# Changing an antibody Fv against a cupin domain

The target is a cupin domain-containing protein from Rhodoligotrophos. Every structure and binding outcome here is a computational prediction, with nothing measured.

Target sequence: MGIITLDRHAPDSPKPEADRPGKVISGNPTNITWNFTEHEDGRLVSGMWESEVGKWEASFPEWEFCHIISGEVIITVGNKATTYRAGDAFVMEPGLVCTWEVTQKLLKHYVILAPKG

Starting Fv: VH: QVQLVQSGAEVKKPGSSVKVSCKVSGGTFNRDIINWVRQAPGQGLEWMGRIIIKFLKTNYAQKFQGRVTITADESTSTAYMELSSLRSEDTAVYYCARSRLFSRKAIWGQGTMVTVSS VL: DIQMTQSPSSLSASVGDRVTITCQASQDIILYLNWYQHKPGKAPNLLISDLFFSQTGVPSRFSGSGSGTHFTFTISSLQPEDIATYYCQHGYYASPTTFGQGTKLEIK

Here is the predicted structure of the unmutated complex.
Amino acid sequence: MGIITLDRHAPDSPKPEADRPGKVISGNPTNITWNFTEHEDGRLVSGMWESEVGKWEASFPEWEFCHIISGEVIITVGNKATTYRAGDAFVMEPGLVCTWEVTQKLLKHYVILAPKG
Amino acid sequence: QVQLVQSGAEVKKPGSSVKVSCKVSGGTFNRDIINWVRQAPGQGLEWMGRIIIKFLKTNYAQKFQGRVTITADESTSTAYMELSSLRSEDTAVYYCARSRLFSRKAIWGQGTMVTVSS
Amino acid sequence: DIQMTQSPSSLSASVGDRVTITCQASQDIILYLNWYQHKPGKAPNLLISDLFFSQTGVPSRFSGSGSGTHFTFTISSLQPEDIATYYCQHGYYASPTTFGQGTKLEIK
């Protein structure tokens, strides 16, 4: 209730959850998620996500807003590649299939909204 | 490491009820979604329902609406599925499966054989 | 509710063959499509989630593709241990979980 600060170093921060992409192209990308908020019966979440350097095939069934805090990622959709760096923000619309290439250890804020049933 | 351990096999008479338990260890239970799936002999997998622990929200398959009740006890990290008015066609292996919102992973219990016979 | 139509219902193939199983949804399900392997006496085993996400320890010969309403599961080189029934499954948090009817895979 009230204001929830997204600070992964705070003593009361959420337990980090580590994972790896399922279809790695190169590198050894380990990602870590800090899931700070949940609303709408769990349909709406926000938090922070970190990835080591690597490249993988990715799919995004949910709507997702991203704000890059640090690092660098190249996202390729079809033949179009776009580079995002600290301060950049973008939205991935439901059903996106793309390639993610993290070229510098990446940290982002995210907001994810799952479709209604 | 998350593990799901289900209660043992049961033999029941038609018209009675069965309650199968699913204990979840090694995780944060209140962030879990527990699904119940069964397979009768010679049949495919059939989803029965789920509980979203954080919100205590249940959804049931239409076929089982009115006969199935899914509950959870956070203090023991255990989910339960109760099926009432048992018939011989309810003879099946019953599974619980755990997932998380936005997770691409699922972990399954070992299954519980329920036999309904006169 | 969404209907999942899986094809074929059974399949017999030789070791080393490429195996393809298809699944069609009655409406657009975006990428919320999973593939399960179910062996006799074992719990169902999730192989691939949300089209591309292979579970830990799943051999690279297993893959999924598709989008919208049409999805494909492929075993690039069939191995003896791949004898199982395979299911496509649609579901996410707020939707009922739906399984296809299954494809029983046997070795010739």
């Amino acid at each position: 209730m009230g204001i929830i600060t997204l600070d992964r170093h705070a003593p009361d921060s959420p337990k980090p959850e580590a994972d790896r992409p399922g279809k790695v192209i190169s590198g050894n990308p380990t990602n870590i998620t800090w899931n700070f908020t949940e609303h709408e019966d769990g349909r709406l979440v926000s938090g922070m996500w970190e990835s080591e350097v690597g490249k993988w095939e990715a799919s995004f069934p949910e709507w997702e807003f991203c704000h890059i805090i640090s690092g660098e990622v190249i996202i390729t959709v079809g033949n179009k590649a776009t580079t995002y760096r600290a301060g950049d923000a973008f939205v991935m619309e439901p059903g996106l299939v793309c390639t993610w290439e993290v070229t510098q250890k990446l940290l982002k804020h995210y907001v994810i909204l799952a479709p209604k049933g | 490491q998350v593990q799901l351990v289900q209660s043992g096999a049961e033999v029941k008479k038609p018209g009675s009820s069965v309650k199968v338990s699913c204990k979840v260890s090694g995780g944060t239970f209140n962030r879990d979604i527990i699904n119940w799936v069964r397979q009768a002999p010679g049949q495919g997998l059939e989803w029965m329902g789920r509980i979203i622990i954080k919100f205590l929200k249940t959804n049931y398959a239409q076929k089982f609406q009115g006969r199935v009740t899914i509950t959870a006890d956070e203090s023991t990290s255990t989910a339960y599925m109760e099926l009432s008015s048992l018939r011989s066609e309810d003879t099946a292996v019953y599974y619980c499966a755990r997932s998380r919102l936005f997770s691409r992973k699922a972990i399954w219990g070992q299954g519980t054989m329920v036999t309904v016979s006169s | 509710d969404i209907q999942m139509t899986q094809s074929p219902s059974s399949l017999s193939a030789s070791v080393g063959d490429r195996v393809t199983i298809t699944c069609q949804a009655s409406q657009d399900i975006i990428l919320y499509l999973n593939w399960y392997q179910h062996k006799p006496g074992k719990a169902p085993n999730l192989l691939i989630s949300d089209l591309f996400f292979s579970q830990t320890g799943v051999p690279s010969r297993f893959s999924g593709s598709g989008s919208g309403t049409h999805f494909t599961f492929t075993i690039s080189s069939l191995q003896p241990e791949d004898i199982a029934t395979y299911y496509c499954q649609h579901g996410y948090y707020a939707s009922p979980t739906t399984f296809g009817q299954g494809t029983k895979l046997e070795i010739k």

H: and L: mark the antibody's heavy and light chains, each numbered sequentially. Unprefixed residues belong to the target.

The starting heavy chain meets acidic residues with salt bridges: H:Arg31 and H:Lys54 to Glu38, H:Lys57 to Asp41, H:Arg100 to Glu17, and H:Lys105 to Asp19. H:Phe102 rests against Val45, Glu62, Ile112 and Ala114. L:Leu31 and L:Tyr32 flank Pro61, while L:Tyr93 lies along the loop from Asp41 to Arg43. This design is the first incumbent, the best so far, on which changes are made.

## Design 1

The takeaway for L:I30Y + L:Y93P: predicted binding deteriorates sharply. No reliable pose emerges. L:Ile30 had touched Pro94, and L:Tyr93 had hydrogen-bonded to the Asp41 backbone. Proline may distort CDR-L3, or tyrosine may crowd position 30.

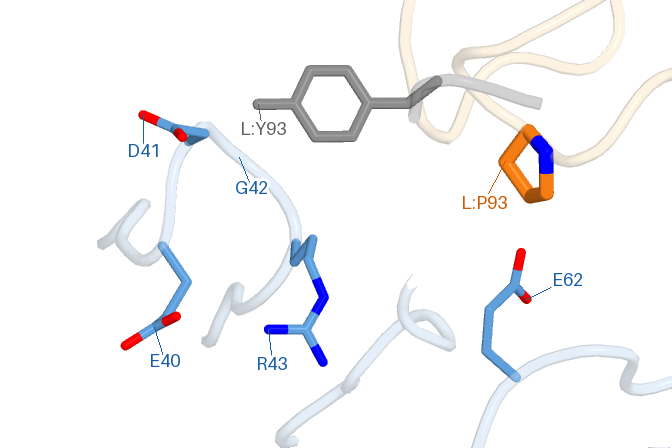
L:Y93P laid onto the earlier pose near Asp41, Gly42 and Arg43, with the old side chain gray, the new one orange and target residues blue. Only one of the repeated predictions is pictured each time, with dashes for its possible hydrogen bonds; only those that persist from model to model count as bonds in the text.

## Design 2

With H:R31E + H:F55R + L:I30N + L:Y92H, the Fv is predicted to bind about as before. H:Glu31 loses the Glu38 salt bridge, but H:Arg55 supplies one, perhaps compensating, and H:Arg98 pairs with Glu17. L:Asn30 and L:His92 only graze the target. The incumbent stays.

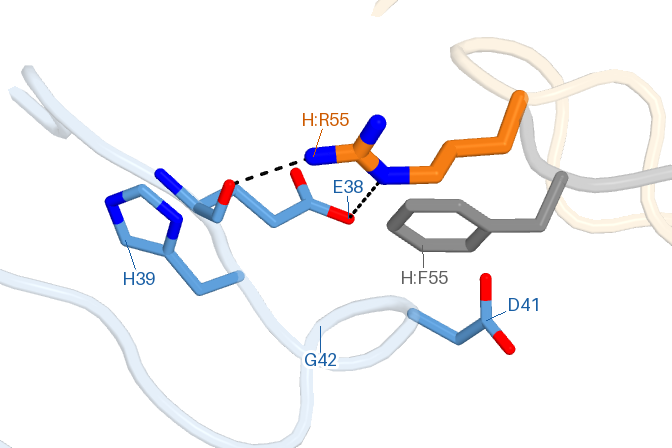
H:F55R beside Glu38, His39, Asp41 and Gly42.

## Design 3

I'd call H:F55E + H:L101D + H:R104I + L:S54I a heavy loser for predicted binding. The complex cannot be placed with confidence. Two acids replace hydrophobic residues near Asp41 and Gly42, so repulsion is plausible. H:Ile104 also cannot reproduce arginine's hydrogen bond to the Ser59 backbone.

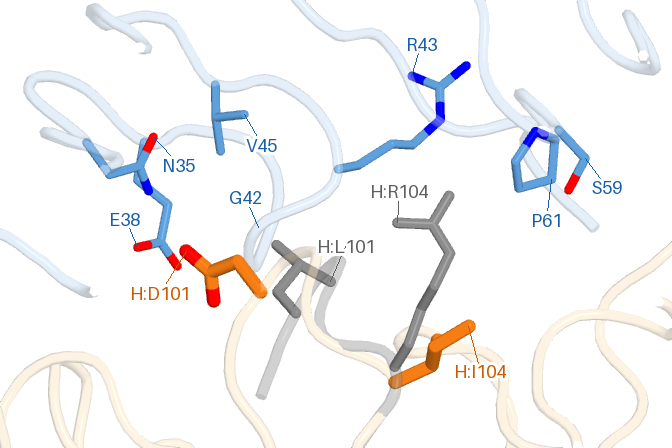
H:L101D and H:R104I with Glu38, Gly42, Ser59 and Pro61.

## Design 4

Think of H:L101W + H:F102W as a downgrade to modelled binding. H:Trp101 extends to Glu38 and Asp41, but H:Trp102 shifts toward Asn35, keeping Val45 while leaving Glu62, Ile112 and Ala114. The larger ring may not fit phenylalanine's niche.

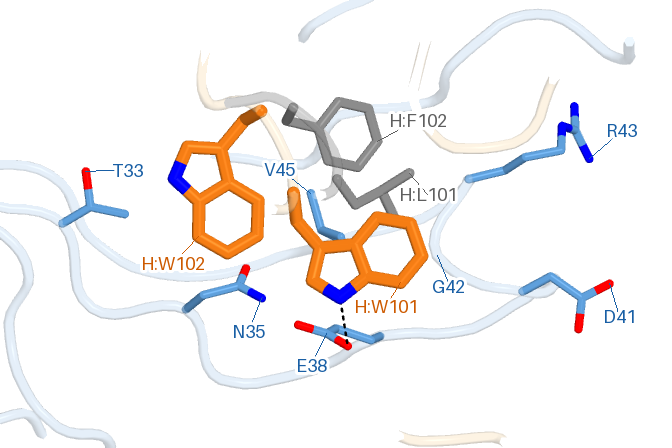
H:L101W and H:F102W among Asn35, Glu38, Asp41 and Val45.

## Design 5

It seems that L:L31W + L:F53H is strongly unfavorable to predicted binding. The pose becomes uncertain. L:Phe53 had only brushed Gly22, whereas L:Leu31 had nestled among Ser59, Pro61, Gly95 and Val97. Crowding by tryptophan there is my likelier explanation.

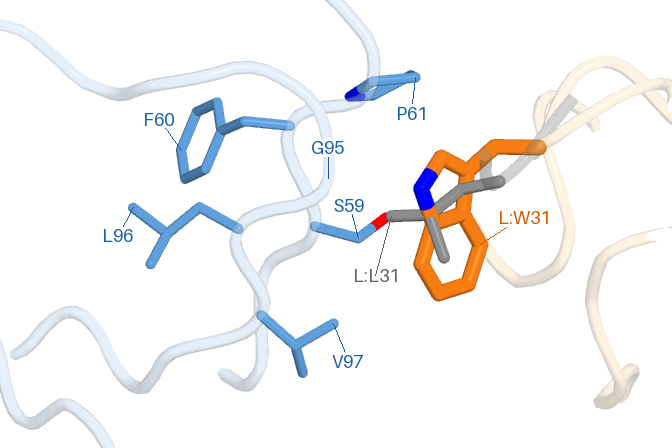
L:L31W next to Ser59, Pro61, Gly95 and Val97.

## Design 6

When H:K54Y + L:I30M is applied, binding is expected to weaken greatly. There is no dependable pose to inspect. Tyrosine cannot keep the salt bridge from H:Lys54 to Glu38, though swapping the branched isoleucine beside Pro94 for flexible methionine could also matter.

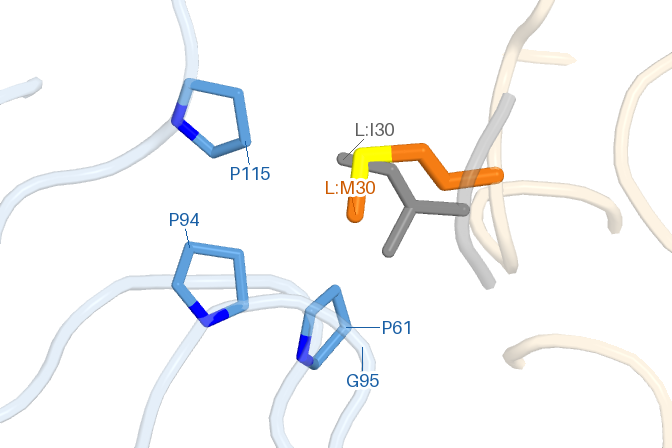
L:I30M near Pro61, Pro94, Gly95 and Pro115.

## Design 7

The takeaway for L:D50G + L:Y93T: predicted binding holds roughly steady. L:Gly50 lets go of Ser59 and Pro61, and L:Thr93 only skims Asp41 and Gly42, while L:Ala94 gains Arg43. Neither original side chain appears essential, but the incumbent remains.

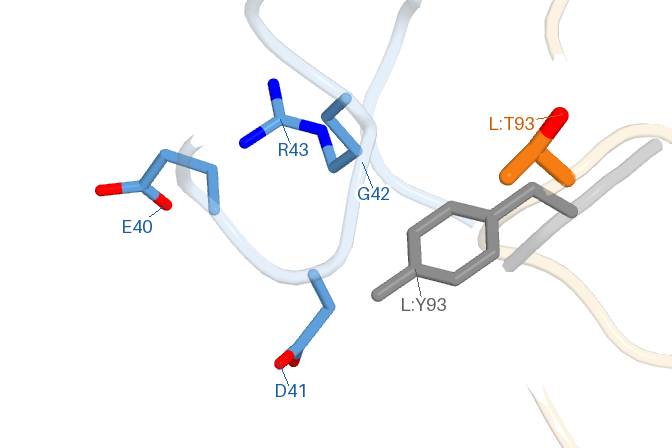
L:Y93T beside Asp41, Gly42 and Arg43.

## Design 8

Carrying H:F55W + H:K57R + L:D50F + L:S54T, the Fv binds less readily in the prediction. H:Trp55 still covers Asp41 and Gly42, H:Arg57 still pairs with Asp41, L:Phe50 keeps Ser59 and Pro61, and L:Thr54 remains marginal. The contacts do not explain the decline.

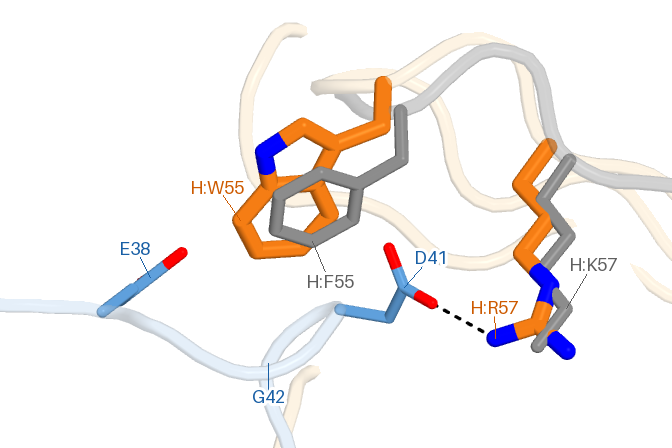
H:F55W and H:K57R with Glu38, Asp41 and Gly42.

## Design 9

I'd call H:T28D + L:F53L a winner for predicted binding. H:Asp28 reaches Lys15, where threonine had no lasting contact; the opposite charges may help. L:Leu53 settles against Glu57, and L:Asp50 gains a hydrogen bond to Ser59. Either change could be responsible, and both enter the incumbent.

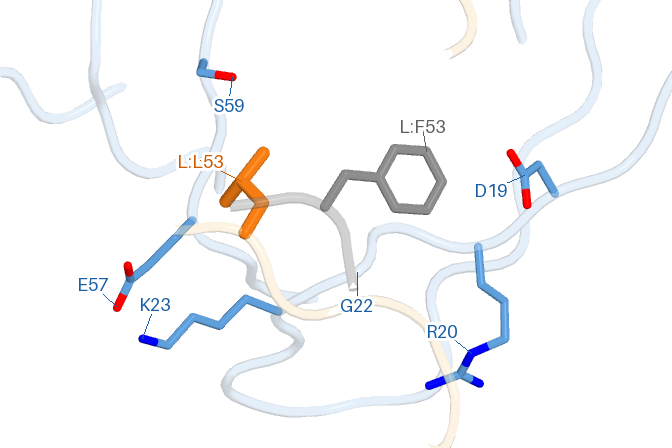
L:F53L among Gly22, Lys23, Glu57 and Ser59.

## Design 10

Think of H:R31K + L:Q55G as an upgrade to computed binding. H:Lys31 preserves arginine's Glu38 salt bridge and hydrogen bond to the Asn35 backbone, and now leans against Pro14 and Glu38. H:Asp28 and H:Lys54 gain hydrogen bonds to the target backbone. L:Gly55 gives up only a faint touch on Gly22. The slimmer lysine may fit better, though it is not tested alone. Both changes carry forward.

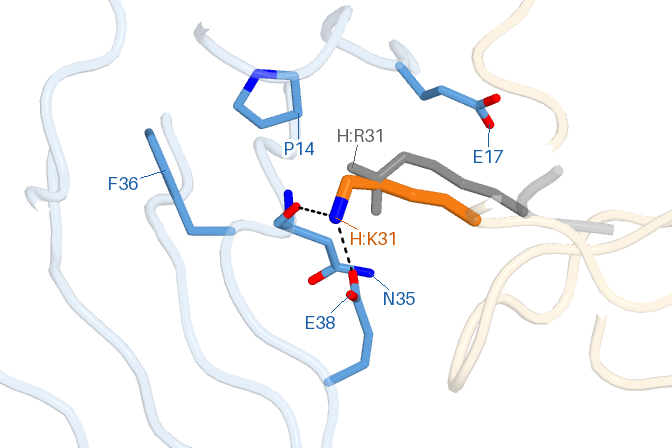
H:R31K beside Pro14, Asn35, Phe36 and Glu38.

## Design 11

It seems that L:F52S + L:S54T is very unfavorable to modelled binding. L:Ser52 hydrogen-bonds to Ser59 but surrenders the ring's hydrophobic contact with Val97, and L:Thr54 drifts clear. Across the interface, H:Asp28 loses Lys15. Removing the ring may unsettle the whole Fv.

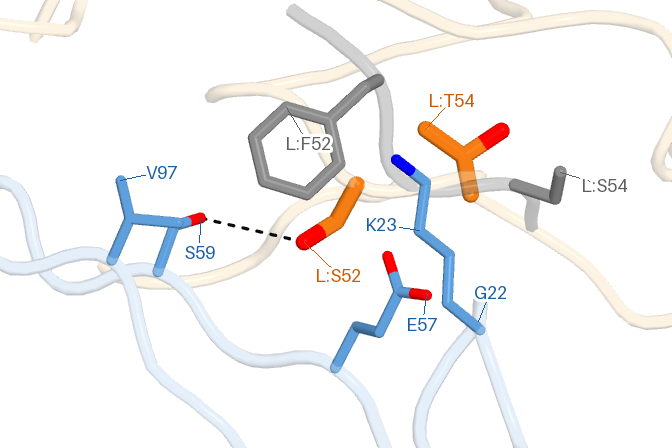
L:F52S and L:S54T near Gly22, Lys23, Ser59 and Val97.

## Design 12

When H:R104K + L:L53W + L:S54T + L:S95K is applied, binding is expected to strengthen. L:Trp53 leaves Glu57 to lie against Asp19, hydrogen-bonding to it and to the Arg20 backbone. The indole offers both a broad surface and a donor, which leucine lacks. L:Lys95 meets Gly117, H:Lys104 gives up arginine's hydrogen bonds to Ser59, and L:Thr54 stays peripheral.

All four carry forward, with the credit unresolved. Since L:S54T is tolerated here, L:F52S looks the likelier cause of the previous decline.

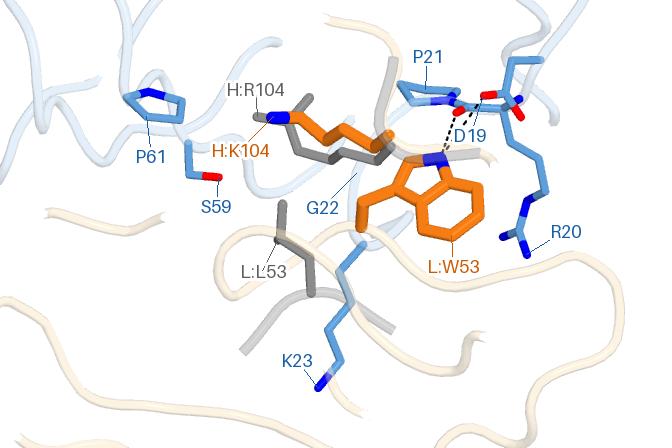
L:L53W and H:R104K with Asp19, Arg20, Ser59 and Pro61.

## Design 13

The takeaway for L:W53L + L:A94L: predicted binding deteriorates. Returning to leucine at 53 removes the hydrogen bonds to Asp19 and Arg20, and L:Phe52 loses its backbone pairing with Lys23. L:Leu94 gains Arg43, but L:Tyr93 loses its hydrogen bond there. This supports a role for the tryptophan without isolating it.

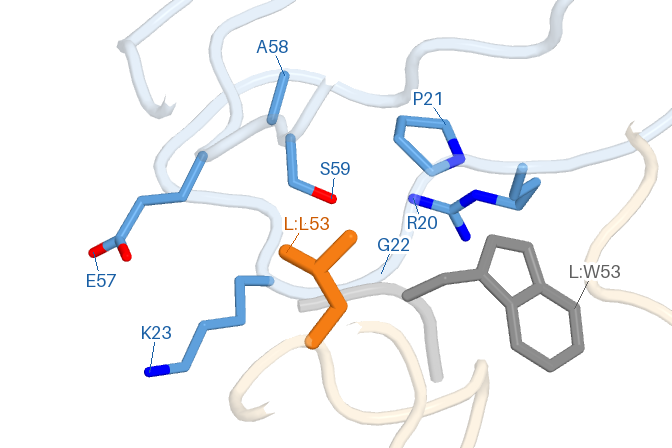
L:W53L near Arg20, Lys23, Glu57 and Ser59.

## Design 14

With H:R98K + H:R100N + H:F102Y + H:K104R, the Fv is predicted to bind less readily. H:Lys98 keeps its Glu17 salt bridge, H:Asn100 manages only a hydrogen bond there, and H:Arg104 stays marginal. H:Tyr102 abandons the niche around Val45 and Ile112 for Thr33 and Asn35. As with tryptophan, a bigger, more polar ring seems poorly accommodated.

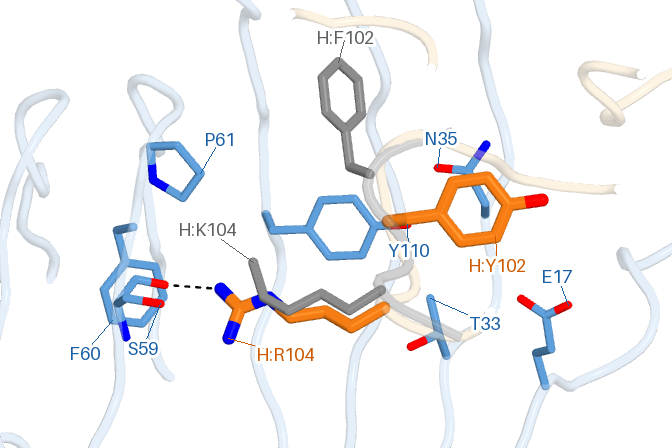
H:F102Y and H:K104R with Thr33, Asn35, Ser59 and Pro61.

## Design 15

I'd call H:D28E + H:K104R + L:F52L + L:W53L a loser for predicted binding. H:Glu28 keeps Lys15 and adds Pro14, while H:Arg104 only grazes Glu62. L:Leu52 retains Glu57 and Ala58 but loses Val97 and Lys23, and L:Leu53 again forfeits the bonds to Asp19 and Arg20. Shrinking both aromatics probably costs the most.

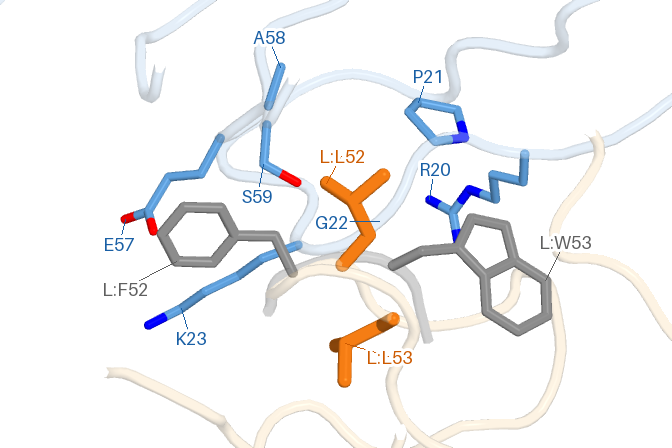
L:F52L and L:W53L among Arg20, Lys23, Glu57 and Ala58.

## What the target wants

Design 12 is the best overall, with a confidently modelled interface and far better predicted binding than the start. It carries H:T28D + H:R31K + H:R104K + L:F53W + L:S54T + L:Q55G + L:S95K.

Final sequence: VH: QVQLVQSGAEVKKPGSSVKVSCKVSGGDFNKDIINWVRQAPGQGLEWMGRIIIKFLKTNYAQKFQGRVTITADESTSTAYMELSSLRSEDTAVYYCARSRLFSKKAIWGQGTMVTVSS VL: DIQMTQSPSSLSASVGDRVTITCQASQDIILYLNWYQHKPGKAPNLLISDLFWTGTGVPSRFSGSGSGTHFTFTISSLQPEDIATYYCQHGYYAKPTTFGQGTKLEIK

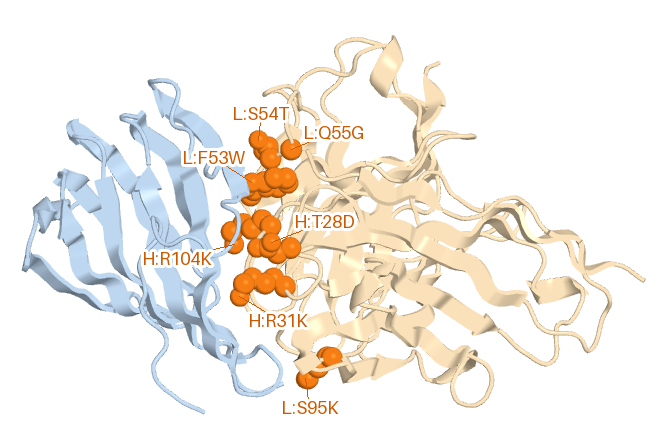
The final complex, with the target pale blue, the binder pale orange and side chains that differ from the start as orange spheres.

The predictions favor positive side chains facing the target's acids: H:Lys31 and H:Lys54 at Glu38, and H:Arg98 and H:Arg100 at Glu17. An acid suits H:28, beside Lys15. They also favor closely fitting hydrophobic groups: H:Phe102 against Val45, Ile112 and Ala114, leucines at H:101 and L:31, and L:Phe52 over Val97. L:Trp53 adds hydrogen bonds at Asp19 and Arg20, while L:Tyr32, never varied, holds Pro61, Glu62 and Pro115.

They disfavor enlarging H:102 or L:31, shrinking the aromatics at L:52 and L:53, removing the charge at H:54, and placing acids at H:55 and H:101. Every design combines changes, so these preferences remain inferences.